A phenylalanine sits at the start of an exposed β-strand in the C-terminal domain of FlgA, the flagellar basal body P-ring formation protein from Pseudomonadota, and an 81-residue minibinder is modelled against it. The structures and binding outcomes described here are all computed, and none comes from an experiment.

Target sequence: MRAPAVPVGAATVVTMPVAKGPPVIKRGDPVLIEAASDGFQISREGIAMGDAAVGARLLVKVGDTRTPVQAIAIADGRATLPGWGQ

Starting binder: EFIFKDLKLGVILTIEEVVHSDDYLEFTFKDAKTKKIYYYIAINKNGEIVRLESENDDEESRKQLRKLKKQMVDFLKKLFQ

Folding the sequences together gives this model.
């Protein structure tokens, strides 16, 4: 157990200028990329290519030979697309 | 796993890519349990939907597919760059 073992909620990054909590997605983790709109949800599974805390960007490998997709971590094992809904 | 949840119909559909040619990307939307096909979409190289079919050939189903097409294209473009 390392120091800053304070409850994450008590020393949250919301009291700081930047959202830098511990990673909720780590490189090599399966990641579900989700997008929701009025009347539907769509999702695709991929593999994280880097670590990300909530709100951070990461690259996700989707499929065998495609260019990694840039996503935004929203929770453990879950991400969304940048700018979705805009 | 490639999943589409249709919240109006209350069904969960599996999206399957059907690779027929270099000219088009084609997808079927099937009920994961019954394997019933609800939607079929074909997208050309420019990211435009060139074919759109639904299980129900009525006006409401066609209107719903038209509403979904832009958002679907945006999602697929980001995944299939």
């Amino acid at each position: 157990m390392r120091a800053p073992a304070v409850p994450v909620g008590a020393a949250t990054v919301v009291t700081m200028p930047v959202a830098k909590g511990p990673p909720v997605i780590k490189r090599g983790d399966p990641v579900l990329i989700e997008a929701a709109s009025d009347g539907f949800q769509i999702s695709r599974e991929g593999i994280a290519m880097g670590d990300a805390a909530v709100g951070a960007r990461l690259l996700v490998k989707v499929g065998d030979t495609r260019t990694p997709v840039q996503a935004i971590a929203i929770a453990d094992g879950r991400a969304t697309l940048p700018g979705w809904g805009q | 796993e490639f999943i589409f949840k249709d919240l109006k119909l209350g069904v969960i559909l599996t999206i399957e890519e059907v690779v027929h040619s270099d000219d088009y990307l084609e997808f079927t939307f099937k009920d994961a349990k019954t394997k019933k096909i609800y939607y079929y979409i074909a997208i050309n190289k420019n990211g435009e939907i060139v074919r759109l079919e639904s299980e129900n050939d009525d006006e409401e189903s066609r209107k719903q597919l038209r509403k979904l097409k832009k958002q679907m294209v945006d999602f697929l473009k980001k995944l299939f760059q």

That phenylalanine is target Phe40. The binder's first strand and adjoining loop pair with the target backbone at Gly39, Gln41, Ser43 and Glu45, while its helix lies across target Phe40, Ile42, Leu81 and Trp84. Each design mutates the working design, meaning the best one so far.

## Design 1: positions 7 and 72

Leu7 to Phe, together with Met72 to Val, is predicted to improve binding. In the loop after the binder's first strand, Phe7 keeps the backbone hydrogen bond to target Gly39 and extends its packing from Gly39 and Phe40 to Gln41. On the helix, Val72 touches target Phe40, where methionine touched Ile42. Either could account for the gain, and both enter the working design.

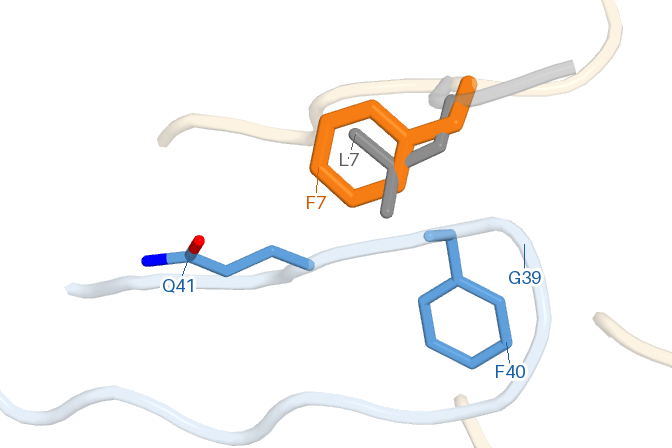
Leu7 to Phe beside target Gly39, Phe40 and Gln41, with the old side chain gray, the new one orange and target residues blue. The close-ups each come from a single predicted structure, whose polar contacts are dashed; the text follows the consensus of the predictions, so the two can differ.

## Design 2: positions 1, 6 and 78

With Glu1 to Arg, Asp6 to Lys and Lys78 to Phe, predicted binding is far weaker. Glu1 had hydrogen-bonded to target Glu45, Asp6 had grazed Gly39, and Lys78 had lain against Leu81 while bonding to the Pro82 backbone. Phenylalanine cannot make that bond, but the complex is too uncertain to assign blame.

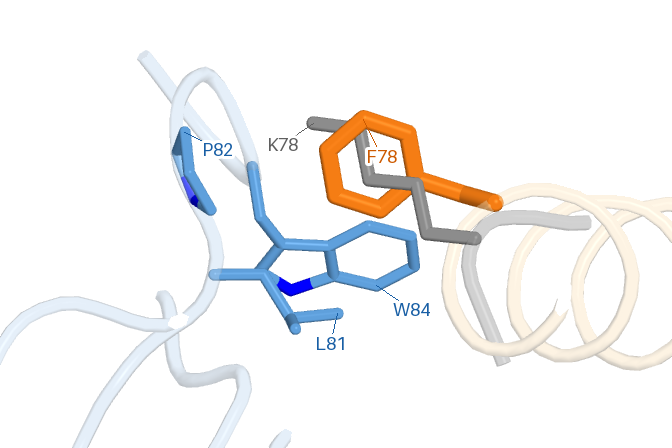
Lys78 to Phe near target Leu81, Pro82 and Trp84.

## Design 3: positions 15 and 80

Ile15 to Tyr and Phe80 to Asp are expected to reduce affinity sharply, and no reliable binding arrangement emerges. Ile15, on the binder's second strand, had rested against target Ile42, and Phe80 against Arg66. Tyrosine may crowd the first site, while aspartate removes a broad nonpolar surface from the second.

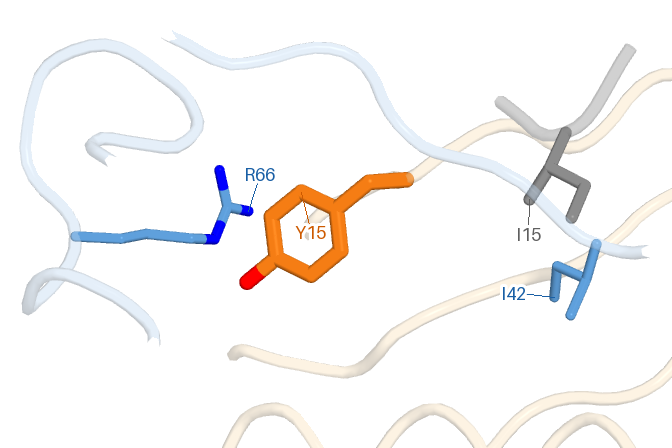
Ile15 to Tyr, overlaid on the earlier design's pose, with target Ile42 and Arg66.

## Design 4: position 68

When Leu68 is mutated to Trp, predicted affinity increases. In the working design this helix leucine has no consistent target contact. The indole reaches target Gly39 and Phe40 and hydrogen-bonds to the Asp38 backbone, so its size probably closes a gap beside the target loop. Trp68 is carried forward.

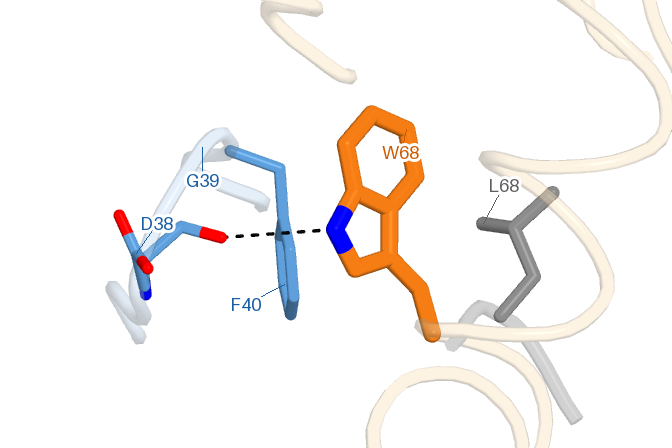
Leu68 to Trp beside target Asp38, Gly39 and Phe40.

## Design 5: positions 2 and 78

Combining Phe2 to Tyr with Lys78 to Gln makes the design far inferior by the score. Gln78 still lies against target Leu81. Tyr2 keeps target Arg44 but loses Ile42, and binder Glu1 loses its backbone bond to Glu45. The added hydroxyl may fit poorly and unsettle the end of the strand.

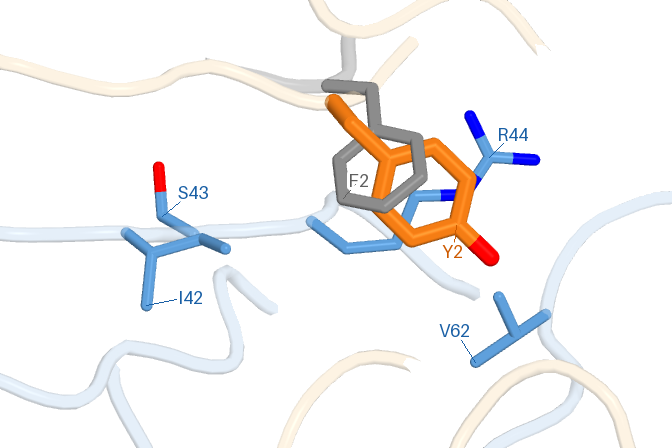
Phe2 to Tyr among target Ile42, Ser43, Arg44 and Val62.

## Design 6: positions 2 and 7

Phe2 to Tyr, this time with Phe7 to Leu, is predicted to impair binding severely. The same losses at target Ile42 and Glu45 recur, which casts suspicion on the tyrosine. Leu7 also gives up target Gln41, and binder Trp68 loses Asp38 and Gly39, so both ends of the paired strand are disturbed.

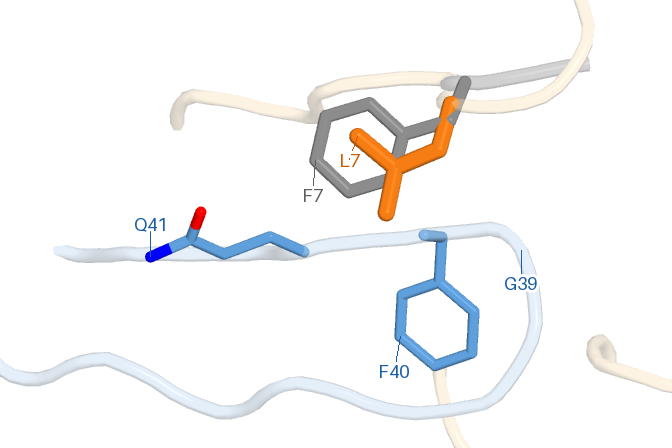
Phe7 to Leu beside target Gly39, Phe40 and Gln41.

## Design 7: positions 1, 71 and 78

After Glu1 to Gln, Gln71 to Asp and Lys78 to Gln, predicted affinity is about the same. Each new residue keeps its predecessor's partners: target Glu45 for Gln1, Leu81 for Gln78, and Ser37, Phe40 and Trp84 for Asp71. Elsewhere, new contacts with target Arg66 may offset those that binder Trp68 and Phe75 lose. The working design stays unchanged.

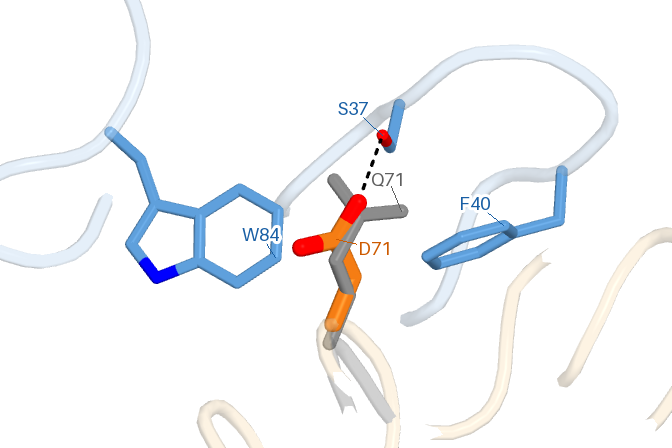
Gln71 to Asp among target Ser37, Phe40 and Trp84.

## Design 8: positions 1, 17 and 71

Glu1 to Gln, Glu17 to Ile and Gln71 to Asp together give stronger predicted binding. Gln1 adds packing against target Glu45, with no like charge to repel it, and Asp71 preserves the hydrogen bond to target Ser37. Both also appeared in design 7, which points toward Ile17 on the second strand. Yet neither residue at 17 holds a steady target contact here, so the contacts leave the gain unexplained. All three are kept, although binder Trp68 now touches only target Phe40.

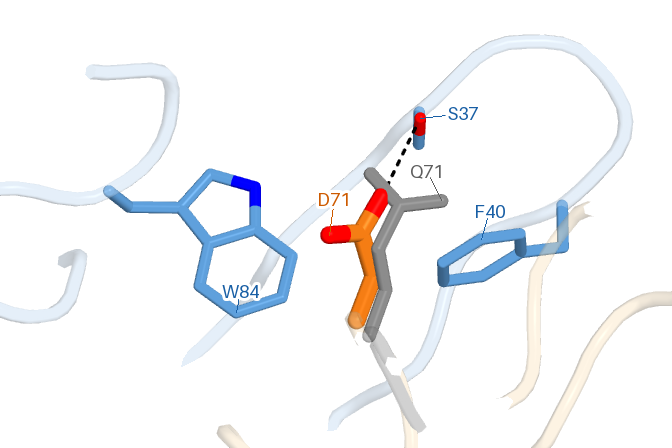
Gln71 to Asp, shown with target Ser37, Phe40 and Trp84.

## Design 9: positions 72 and 80

With Val72 to Gln and Phe80 to Val, predicted affinity decreases steeply. Gln72 still meets target Phe40 but brings a polar amide into nonpolar surroundings, and Val80 only brushes target Thr65 and Arg44. The helix seems to reseat: binder Leu76 and Leu79 gain contacts, while Lys67 loses its salt bridge to target Asp38 and Asp71 its bond to Ser37.

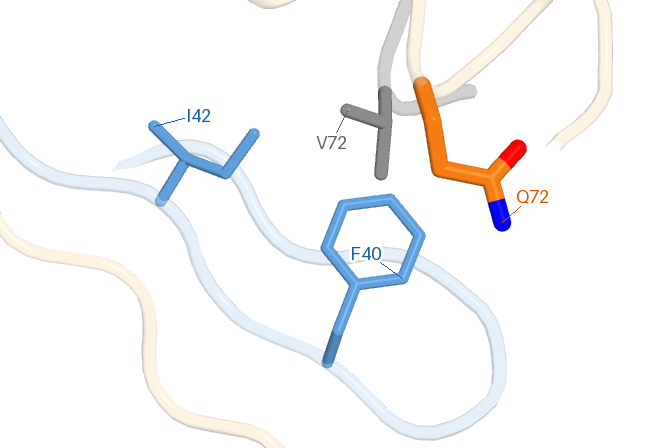
Val72 to Gln near target Phe40 and Ile42.

## Design 10: positions 2 and 80

Phe2 to Gln plus Phe80 to Leu is expected to reduce affinity greatly. Like tyrosine, Gln2 retains target Arg44 but loses Ile42, and the neighbouring backbone bond to Glu45 disappears. Position 2 appears to need a wholly nonpolar side chain, though Leu80, which scarcely reaches target Thr65, may share the cost.

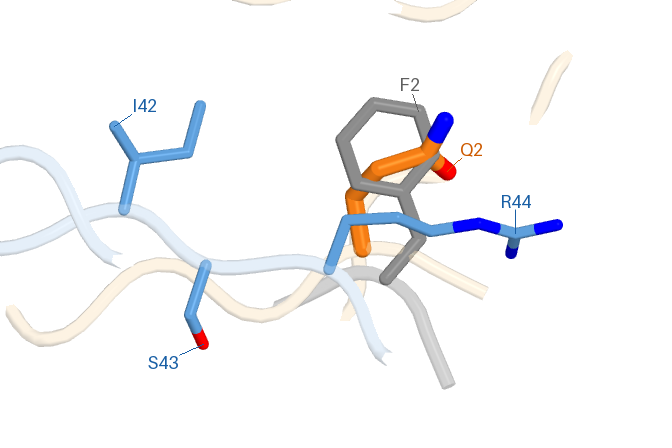
Phe2 to Gln beside target Ile42, Ser43 and Arg44.

## Design 11: position 78

Lys78 to Gln alone leaves predicted binding essentially unchanged and is not adopted. Glutamine stays against target Leu81 and adds hydrogen bonds to Trp84 and the Pro82 backbone, which may merely replace bonds to water. This tolerance further implicates Tyr2 in design 5.

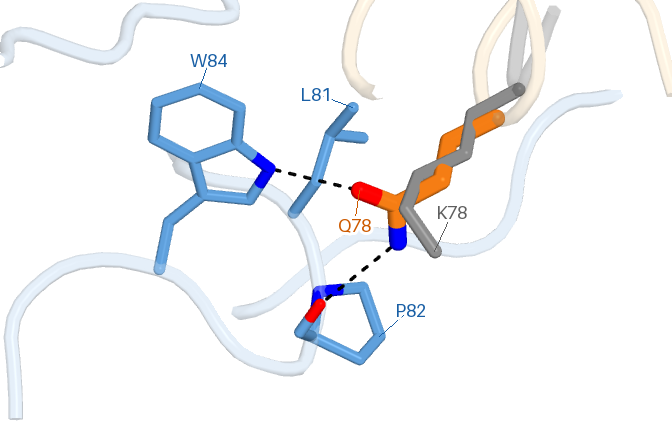
Lys78 to Gln near target Leu81, Pro82 and Trp84.

## Design 12: position 74

Mutating Asp74 to Arg yields a design about equal by the score. The longer side chain reaches from the helix to lie against target Trp84, which aspartate only grazed. Arginine often suits an aromatic face, but this contact brings no evident benefit by itself, and Asp74 stays.

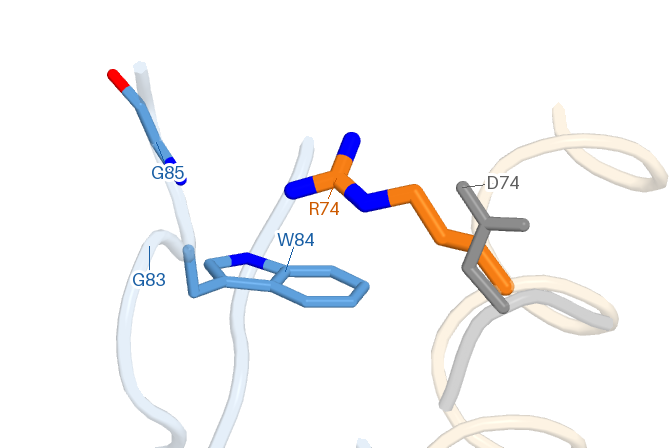
Asp74 to Arg beside target Gly83, Trp84 and Gly85.

## Design 13: positions 3, 4 and 5

Ile3 to Ala, Phe4 to Lys and Lys5 to Gln make predicted binding much weaker, with no dependable placement of the binder. Residues 3 and 5 had paired with the backbone of target Ser43 and Gln41, and Phe4 had covered Phe40 and Ile42. A charge on that hydrophobic patch is the likeliest problem, although alanine also favors a strand less than isoleucine does.

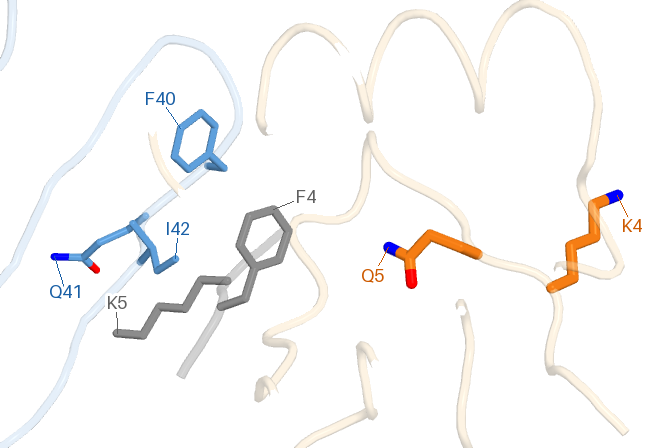
Phe4 to Lys and Lys5 to Gln, overlaid on the earlier design's pose, with target Phe40, Gln41 and Ile42.

## Design 14: positions 3 and 68

Ile3 to Pro with Trp68 to Lys is predicted to impair binding heavily, and the complex again cannot be modelled with confidence. Proline lacks the backbone NH used in strand pairing, here with target Ser43, and lysine removes the aromatic partner of target Phe40. Either could be enough.

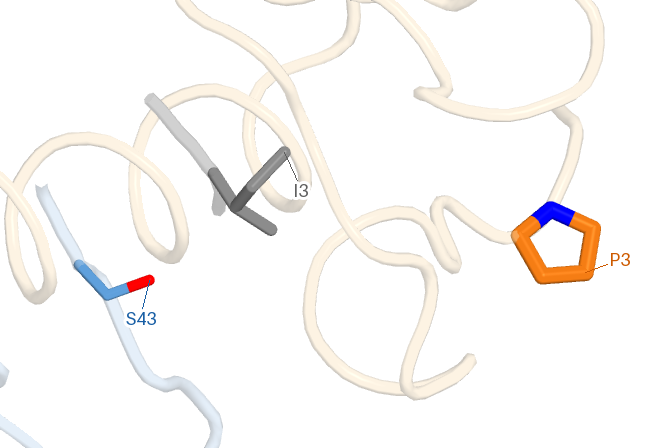
Ile3 to Pro, overlaid on the earlier design's pose, with target Ser43.

## Design 15: positions 4 and 80

Phe4 to Asn and Phe80 to Met produce a large decrease in predicted affinity. Neither new residue holds a target contact, and the binder shifts, losing its backbone bonds to target Gln41, Ser43 and Glu45. Along with design 13, this suggests that Phe4's packing on target Phe40 and Ile42 holds the strand in register.

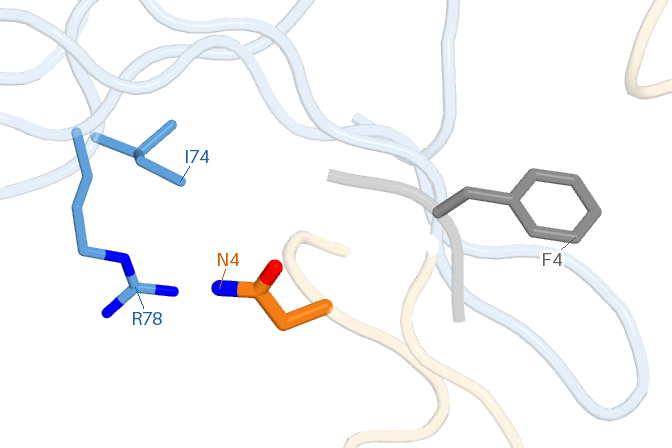
Phe4 to Asn, with the old binder overlaid on the new pose, and target Ile74 and Arg78.

## Design 16: positions 5 and 79

Lys5 to Arg and Leu79 to Ile are expected to enhance affinity. Arg5 retains the backbone pairing with target Gln41 and adds packing and a further hydrogen bond to it. Ile79, near the end of the helix, meets target Arg44 and Val69 just as leucine did. The visible change is at Arg5, but the two are not separated, and both join the working design.

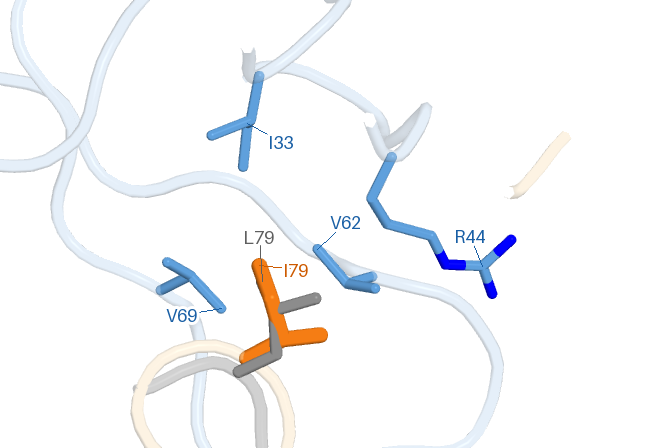
Leu79 to Ile among target Ile33, Arg44, Val62 and Val69.

## Design 17: positions 5 and 71

With Arg5 to Lys and Asp71 to Lys, predicted affinity holds roughly level, and neither is retained. Lys5 loses the extra bond to target Gln41, so that bond may matter little. Lys71 still bonds to target Ser37 and touches Phe40 and Trp84 despite the reversed charge. Binder Phe2 also slips off target Ile42, so losing that contact cannot fully explain the earlier results at position 2.

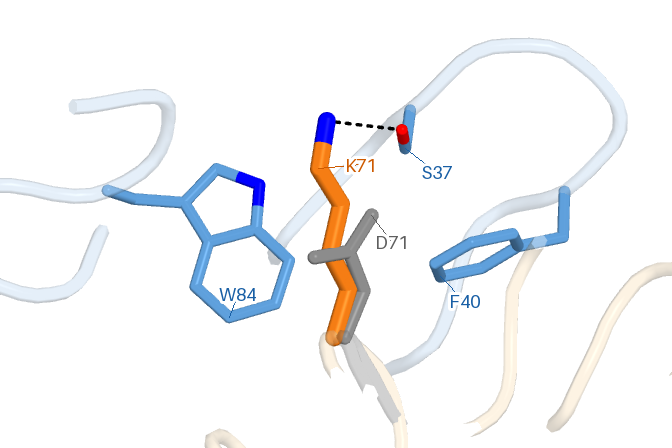
Asp71 to Lys among target Ser37, Phe40 and Trp84.

## Design 18: positions 67 and 74

Lys67 to Arg combined with Asp74 to Arg is superior by the score. On the helix, Arg67 trades a salt bridge with target Asp38 for a hydrogen bond to its backbone. Arg74 lies against target Trp84, and binder Ile79 gains target Ile33. Since Arg74 alone made no difference in design 12, the gain probably comes from Arg67 or the combination. Both are kept.

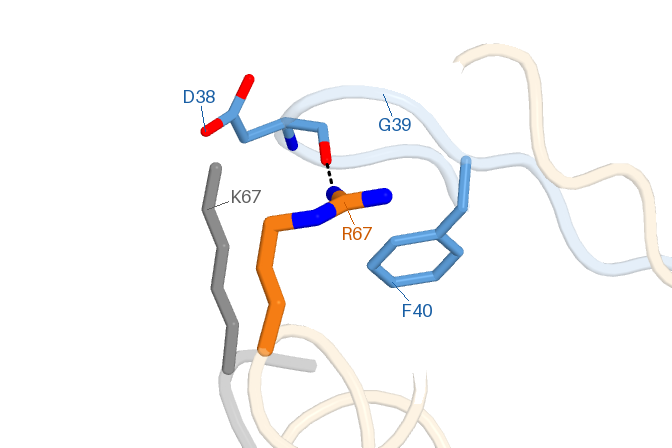
Lys67 to Arg beside target Asp38, Gly39 and Phe40.

## What the target wants

Design 18 is the best overall, with a confidently modelled interface and predicted binding far stronger than at the start. It carries Gln1, Arg5, Phe7, Ile17, Arg67, Trp68, Asp71, Val72, Arg74 and Ile79.

Final binder: QFIFRDFKLGVILTIEIVVHSDDYLEFTFKDAKTKKIYYYIAINKNGEIVRLESENDDEESRKQLRRWKKDVVRFLKKIFQ

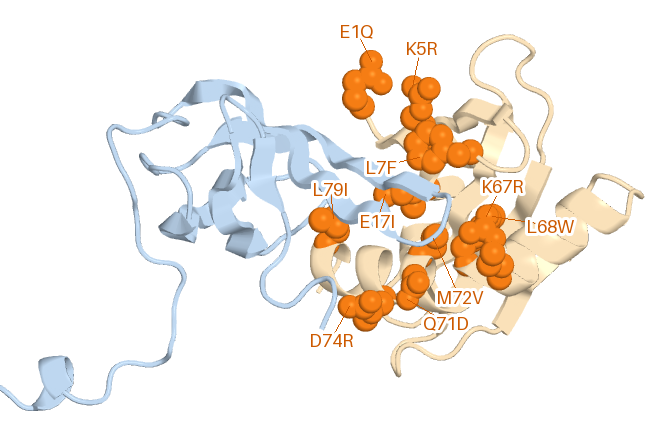
The final complex, with the target pale blue, the binder pale orange and side chains that differ from the start as orange spheres.

The predictions favor a binder that pairs with the target's exposed strand through residues 1, 3, 5 and 7 and covers target Phe40 and Ile42 with nonpolar side chains. That means phenylalanine at binder positions 2, 4 and 7, compact Ile15 and Val72, and a large aromatic at 68, where tryptophan gives the only gain traced to a single mutation. Farther along the helix, Phe75 spans target Ile33, Ile42, Leu81 and Trp84, though it is never varied, and Ile79 meets target Ile33, Val62 and Val69.

The rim accepts polar residues. Binder position 71 bonds to target Ser37 as glutamine, aspartate or lysine, position 78 takes lysine or glutamine, and the best design has arginines at 5, 67 and 74. Extra contacts at the rim do not reliably raise predicted affinity.

The predictions argue against proline in the pairing strand, polar groups at 2, 4 or 72, tyrosine at 15 and replacement of Phe80. Each of those warnings rests on designs with more than one mutation, and the ones for positions 2 and 4 have the most consistent structural support.